# Substitutions in a minibinder against a bacterial HNH domain-containing protein

The target is a bacterial HNH domain-containing protein, and the sequence used may represent a single domain of it. The site combines one face of a helix with neighbouring loops and a strand residue.

Target sequence: MKRKAIPENIKRKLWAESMGRCMNPECREDLFINNGDIIEQAHIEAYNETLDNSYDNLIILCPNCHKKFDKIGLFTKNDVKEWKELGEKN

Starting design, a helical minibinder of 69 residues: MSKEKMEELLKEAKEALKTGRAMKVFEEFAKEAGNKLLIRFAKGLDDEEINIKMAQTLASYLERQIAKQ

Here is the predicted structure of the unmutated complex.
Amino acid sequence: MKRKAIPENIKRKLWAESMGRCMNPECREDLFINNGDIIEQAHIEAYNETLDNSYDNLIILCPNCHKKFDKIGLFTKNDVKEWKELGEKN
Amino acid sequence: MSKEKMEELLKEAKEALKTGRAMKVFEEFAKEAGNKLLIRFAKGLDDEEINIKMAQTLASYLERQIAKQ
């Protein structure tokens, strides 16, 4: 099944929620660099398992934190969900 | 982007939050920064809540960048 793109209105909502920074509270790296960006939209529950591109299942992370969560397993889904909830209060 | 321009945009962002014109200042920032993603995001929104949050984000970002100067 072909991976669906995240809708633009959801991307903009995520971007605003992040305040342009990694949503890991121990990181908070600025994601805009010169004339570019290093923003990544990370799925909290894996897309290939849920097909869930909803705002609630997405968080903005820098590439390092995204890899630490998704590939390395340094952070749990509960950690990341907590970060998401903190960012939503901004 | 120069410190002086960042200070100008920060002032505009804070004023825009008072008057409800937040999207205009964000578009100006995106063009000054030359950031293609931000320019694209600036062109398409009519959701006032998101626009206000983007202006707040811009102001916070500019304050941090000015402090680094």

All structures here are models, and every binding outcome comes from a computed assessment of the interface, not from measurement. Each trial modifies the best design so far, called the reference, and is compared with it.

## Trial 1: R64N

Asparagine replaces Arg64 in binder helix 4, whose contacts are unknown because the starting design cannot be placed reliably on the target. Predicted binding is reduced, and Arg64 stays. The variant's placement is also uncertain, so no contact explains the result.

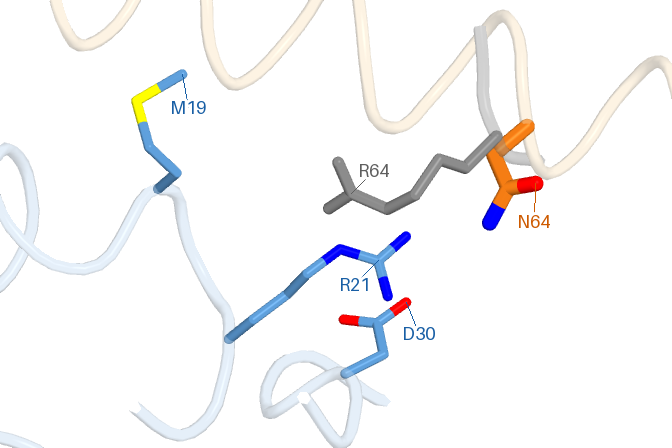
R64N near target Met19, Arg21 and Asp30, with the old side chain in gray, the new one in orange and target residues in blue. The close-ups each come from a single predicted structure, whose polar contacts are dashed; the discussion ignores those that don't recur across predictions.

## Trial 2: F41Y

Phe41 in binder helix 3, also without assignable contacts, becomes tyrosine. Predicted binding is essentially unchanged. The added hydroxyl leaves the binding mode unresolved, and the starting design remains the reference.

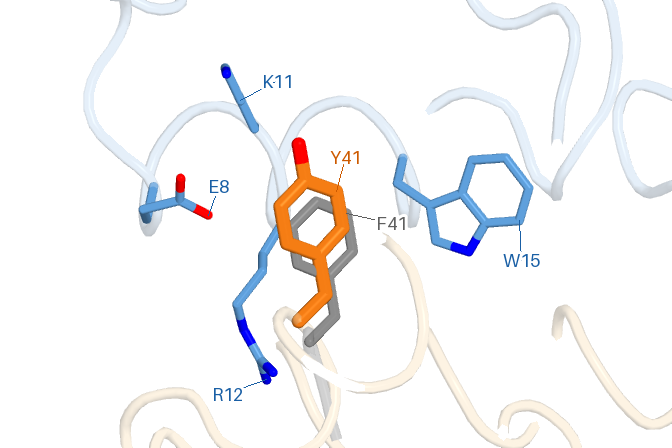
F41Y with target Glu8, Lys11, Arg12 and Trp15.

## Trial 3: R64K

Binder Arg64, its partners still undefined, changes to lysine. The substitution reduces predicted binding and is dropped. No dependable pose emerges, but positive charge alone apparently cannot stand in for arginine.

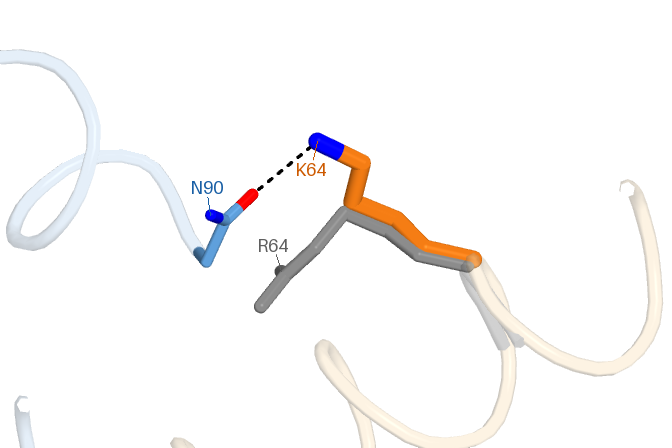
R64K near target Asn90, with the old binder superimposed on the new pose.

## Trial 4: L37Q and L45S

Two binder leucines with unknown contacts change together: Leu37 in helix 3 to glutamine, and Leu45 in the following loop to serine. Predicted binding is improved, and both substitutions enter the reference.

The binder can now be placed, with Gln37 grazing target Asp37 and Ile39, and Ser45 just reaching target Arg12. Polar side chains may suit these charged surroundings better than leucine, although neither substitution can be credited alone.

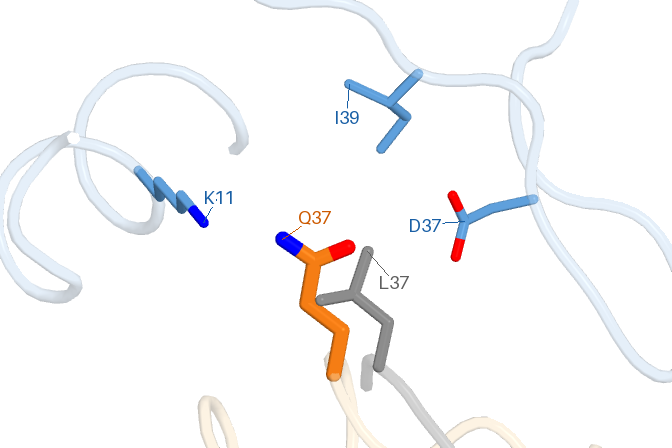
L37Q beside target Lys11, Asp37 and Ile39.

## Trial 5: F26Y

Phe26 in binder helix 2, in marginal contact with target Trp15, becomes tyrosine. This improves predicted binding and is carried forward.

Tyr26 hydrogen-bonds to target Trp15 and rests against target Phe32. Binder Asn35 and Gln37 also gain hydrogen bonds to the target backbone, at Gly36 and Ile39 respectively. The hydroxyl probably gives the indole NH a partner and helps seat the adjacent segment.

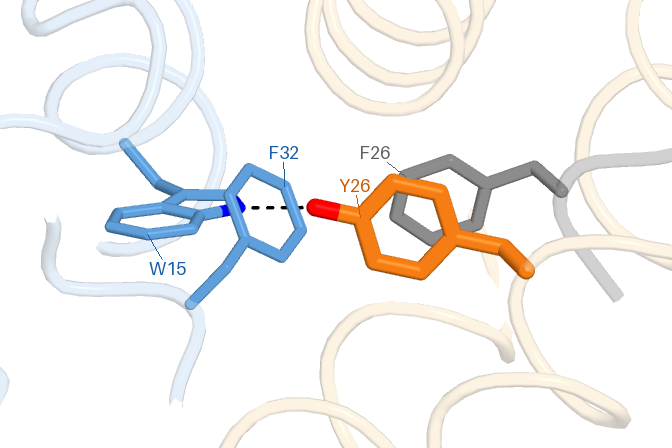
F26Y with target Trp15 and Phe32.

## Trial 6: Q37R and Q65D

Binder Gln37 becomes arginine, and Gln65 in helix 4 becomes aspartate. Gln37 hydrogen-bonds to target Asp37, Gln41 and the backbone of Ile39, while Gln65 only brushes target Asp30. Predicted binding is greatly reduced, and the pair is discarded.

The binder no longer has a reliable position. Arginine may disrupt the glutamine's hydrogen bonds, and aspartate may repel target Asp30, but their effects cannot be separated.

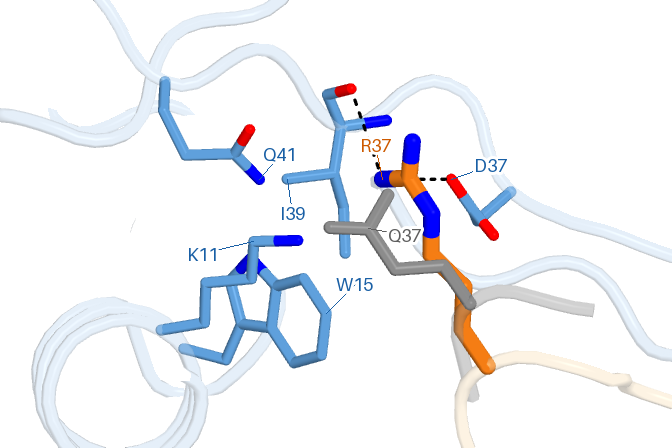
Q37R among target Lys11, Trp15, Asp37, Ile39 and Gln41.

## Trial 7: Q37R and K53W

Arginine again replaces the binder's hydrogen-bonding Gln37, now alongside tryptophan for Lys53 in helix 4. That lysine lies against target Ala16 and bonds to the backbone of target Asn90. Together they reduce predicted binding, so the reference stands.

Arg37 forms a salt bridge with target Asp37, and Trp53 covers target Lys13, Ala16, Glu17 and Asn90. These gains seem not to repay the lost hydrogen bonds, though either substitution could be responsible.

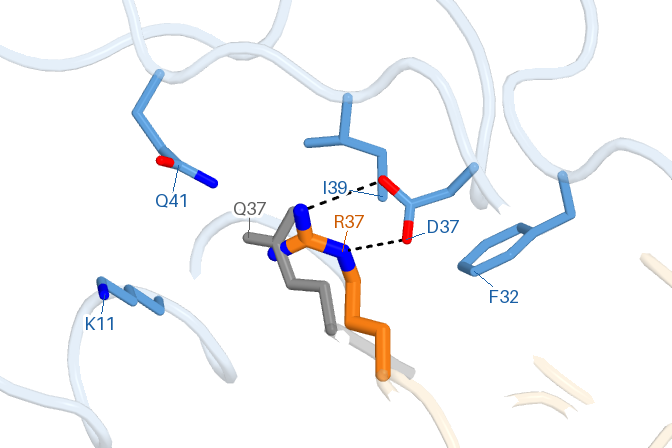
Q37R with target Lys11, Phe32, Asp37, Ile39 and Gln41.

## Trial 8: Y61Q

Glutamine replaces Tyr61 in binder helix 4, which sits against target Asp30 and Phe32 and hydrogen-bonds to the latter's backbone. A large reduction in predicted binding follows, and tyrosine is retained.

Gln61 still meets target Phe32 but lacks the backbone bond, and binder Tyr26 and Phe29 lose their contact with that ring. Tyr61 likely supports a whole aromatic cluster that a flexible amide cannot hold together.

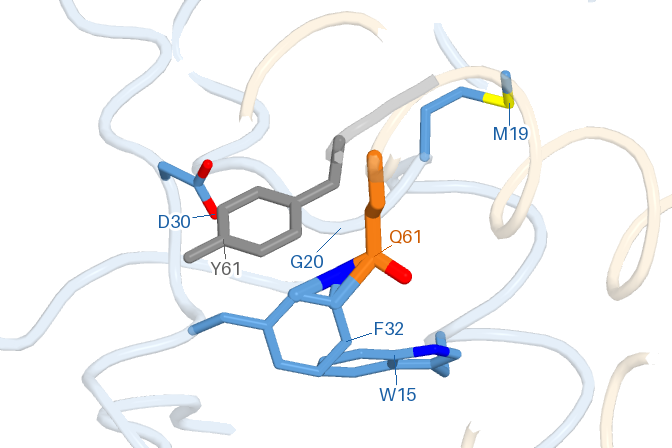
Y61Q with target Trp15, Met19, Gly20, Asp30 and Phe32.

## Trial 9: N35V

Binder loop residue Asn35, which hydrogen-bonds to the backbone of target Gly36 and contacts target Asp37, becomes valine. Predicted binding is sharply reduced, and the substitution is not kept.

Val35 touches target Phe32, Gly36 and Asp37, but its side chain cannot hydrogen-bond. Binder Gln37 also loses its bonds to target Asp37 and Ile39, suggesting that asparagine aligns this polar stretch.

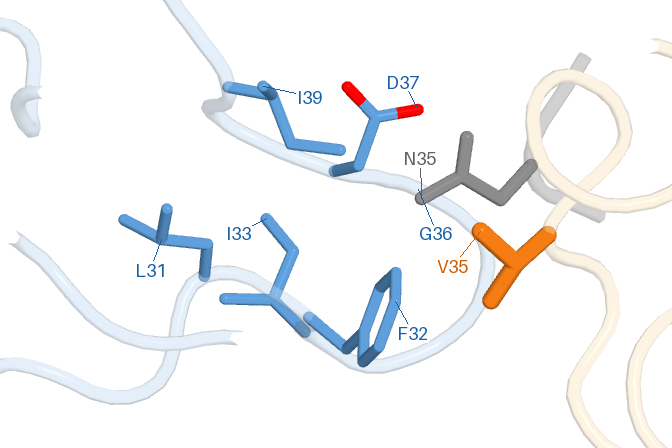
N35V near target Phe32, Gly36, Asp37 and Ile39.

## Trial 10: F41I

Isoleucine takes the place of binder Phe41, which now spans target Lys11, Arg12 and Trp15. With this change predicted binding is reduced, so Phe41 stays.

Ile41 preserves a hydrogen bond from its backbone to target Arg12 and still contacts Trp15, but no longer reaches Lys11. The shorter, branched side chain probably covers the target helix less well than a flat ring.

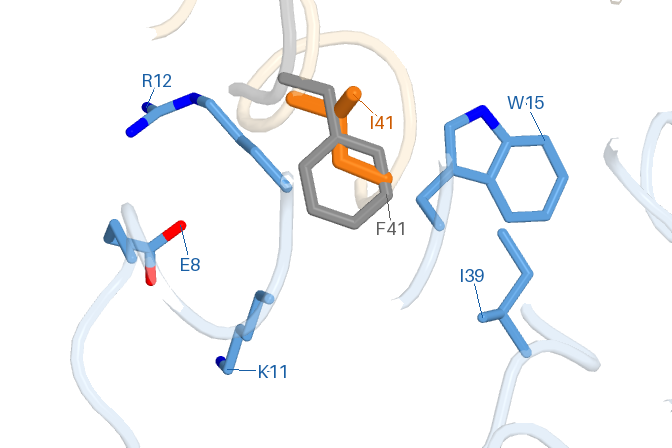
F41I with target Glu8, Lys11, Arg12, Trp15 and Ile39.

## Trial 11: N51D

Asn51 in binder helix 4 has no persistent target partner and is changed to aspartate. The result is improved predicted binding and a new reference.

Asp51 forms a salt bridge with target Arg12. Adding a complementary charge at nearly the same size plausibly outweighs the loss of a bond between that arginine and the backbone of binder Arg40.

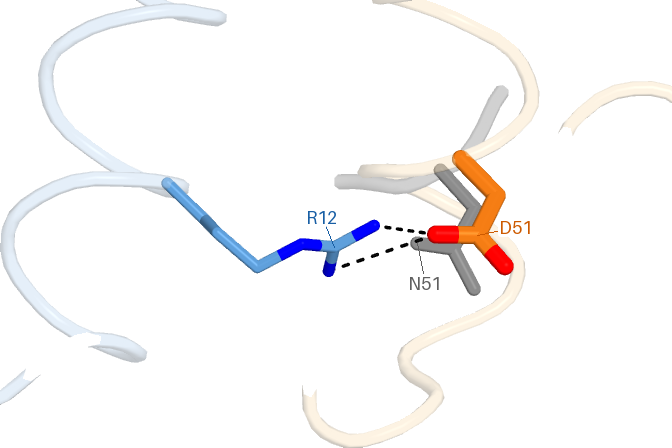
N51D beside target Arg12.

## Trial 12: F29V and T57I

Phe29 in binder helix 2 becomes valine, and Thr57 in helix 4 becomes isoleucine. Both original residues contact target Phe32, and Thr57 also meets target Met19. Predicted binding is strongly reduced, and neither substitution is adopted.

Val29 loses consistent contact with the target, whereas Ile57 adds target Ala16. Binder Tyr26 also loses its bond to target Trp15. Removing a ring may loosen the aromatic cluster, but the bulkier isoleucine could contribute as well.

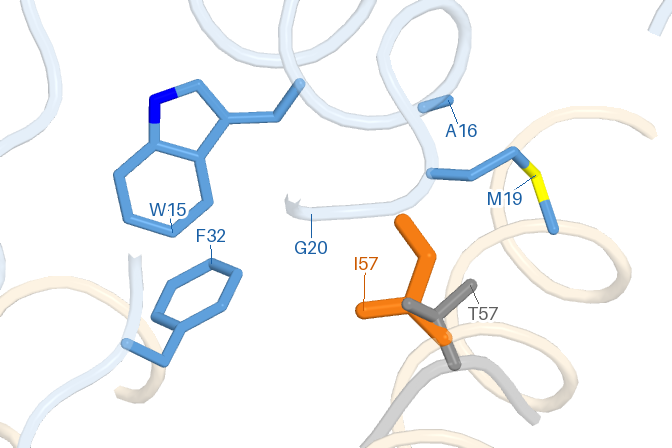
T57I among target Trp15, Ala16, Met19, Gly20 and Phe32.

## Trial 13: Y26F

Binder Tyr26, bonded to target Trp15 and touching target Phe32, reverts to phenylalanine. The reversal greatly reduces predicted binding, and tyrosine remains.

Phe26 lies against target Trp15 without a hydrogen bond, and binder Gln37 loses its hold on target Ile39. As in trial 5, the hydroxyl appears to help position the binder.

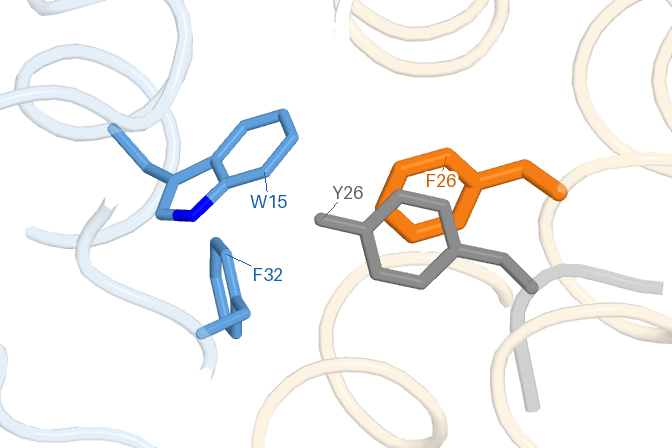
Y26F with target Trp15 and Phe32.

## Trial 14: F29Y

Tyrosine replaces binder Phe29, which leans on target Phe32. Predicted binding is improved, and Tyr29 joins the reference.

The new ring keeps that contact, while binder Tyr26 gives up its own with target Phe32. No new hydrogen bond appears, so the contacts do not explain the gain.

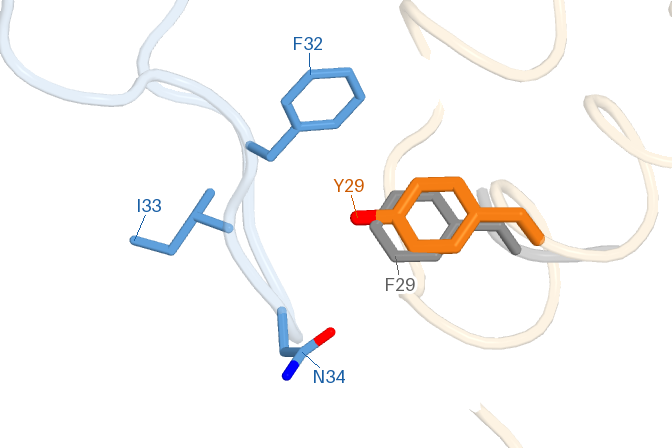
F29Y beside target Phe32, Ile33 and Asn34.

## Trial 15: G44A

Gly44, at the end of binder helix 3 and in glancing contact with target Arg12, becomes alanine. This substitution improves predicted binding and is retained.

Ala44 only skims target Glu8 and Arg12, while a backbone hydrogen bond forms between binder Gly34 and target Gly36. Alanine favors helices more than glycine does, so the benefit may come from a steadier helix.

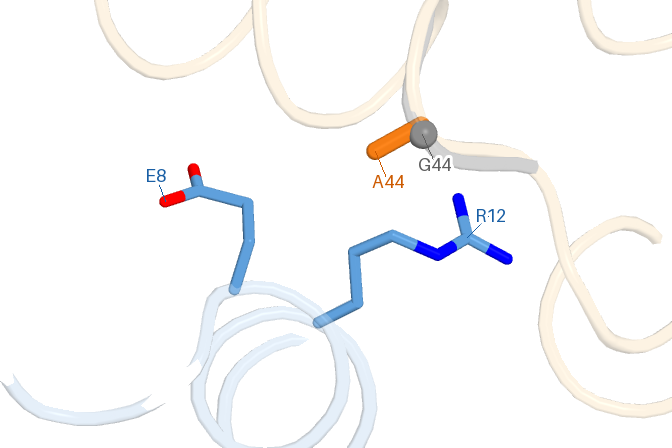
G44A near target Glu8 and Arg12.

## Trial 16: Q37Y

Binder Gln37, at this stage hydrogen-bonded to target Asp37 and Gln41, changes to tyrosine. Predicted binding is reduced by a wide margin, and glutamine stays.

Tyr37 keeps the bond to target Gln41 and contacts Ile39, but touches Asp37 without bonding to it. Binder Gly34 loses its backbone bond, and binder Leu38 its contact with target Ile39. The larger ring probably displaces this closely fitted segment.

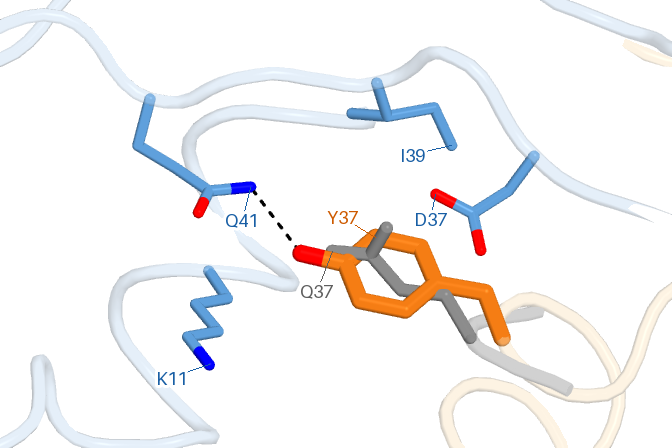
Q37Y with target Lys11, Asp37, Ile39 and Gln41.

## Final design

The best design is the reference from trial 15, carrying F26Y, F29Y, L37Q, G44A, L45S and N51D. Its predicted binding is greatly improved over the start, and its interface is modelled with confidence.

Final sequence: MSKEKMEELLKEAKEALKTGRAMKVYEEYAKEAGNKQLIRFAKASDDEEIDIKMAQTLASYLERQIAKQ

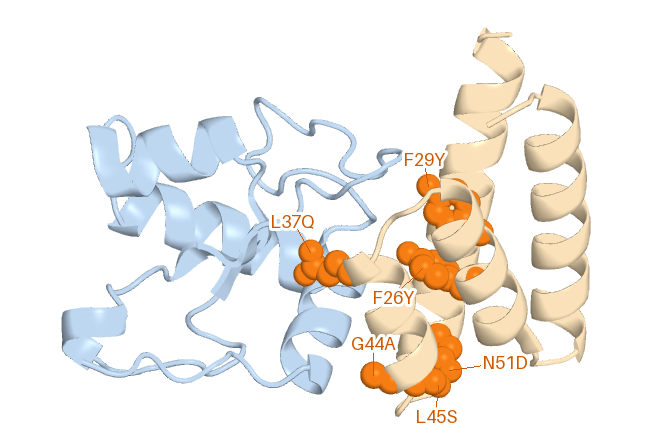
The final complex, with the target in pale blue, the binder in pale orange and side chains that differ from the start as orange spheres.

## What the predictions favor against this target

Around target Trp15 and Phe32, the predictions favor aromatic binder residues: tyrosine at 26 for its hydrogen bond, tyrosines at 29 and 61, and phenylalanine at 41. Binder Leu38, Met54 and Thr57 complete this patch, although none is varied alone.

Along the target stretch from Asn35 to Gln41, they favor the hydrogen-bonding amides of binder Asn35 and Gln37, next to backbone pairing by Ala33 and Gly34. Near target Arg12, they favor aspartate at binder position 51, which joins Asp46 in pairing with that arginine, and alanine over glycine at 44.

The changes to avoid, by these predictions, are removing the hydroxyl at binder position 26, removing the ring at 41 or 61, and placing valine at 35 or tyrosine at 37. Arginine at 37 and valine at 29 also look unfavorable, but that evidence comes only from paired substitutions.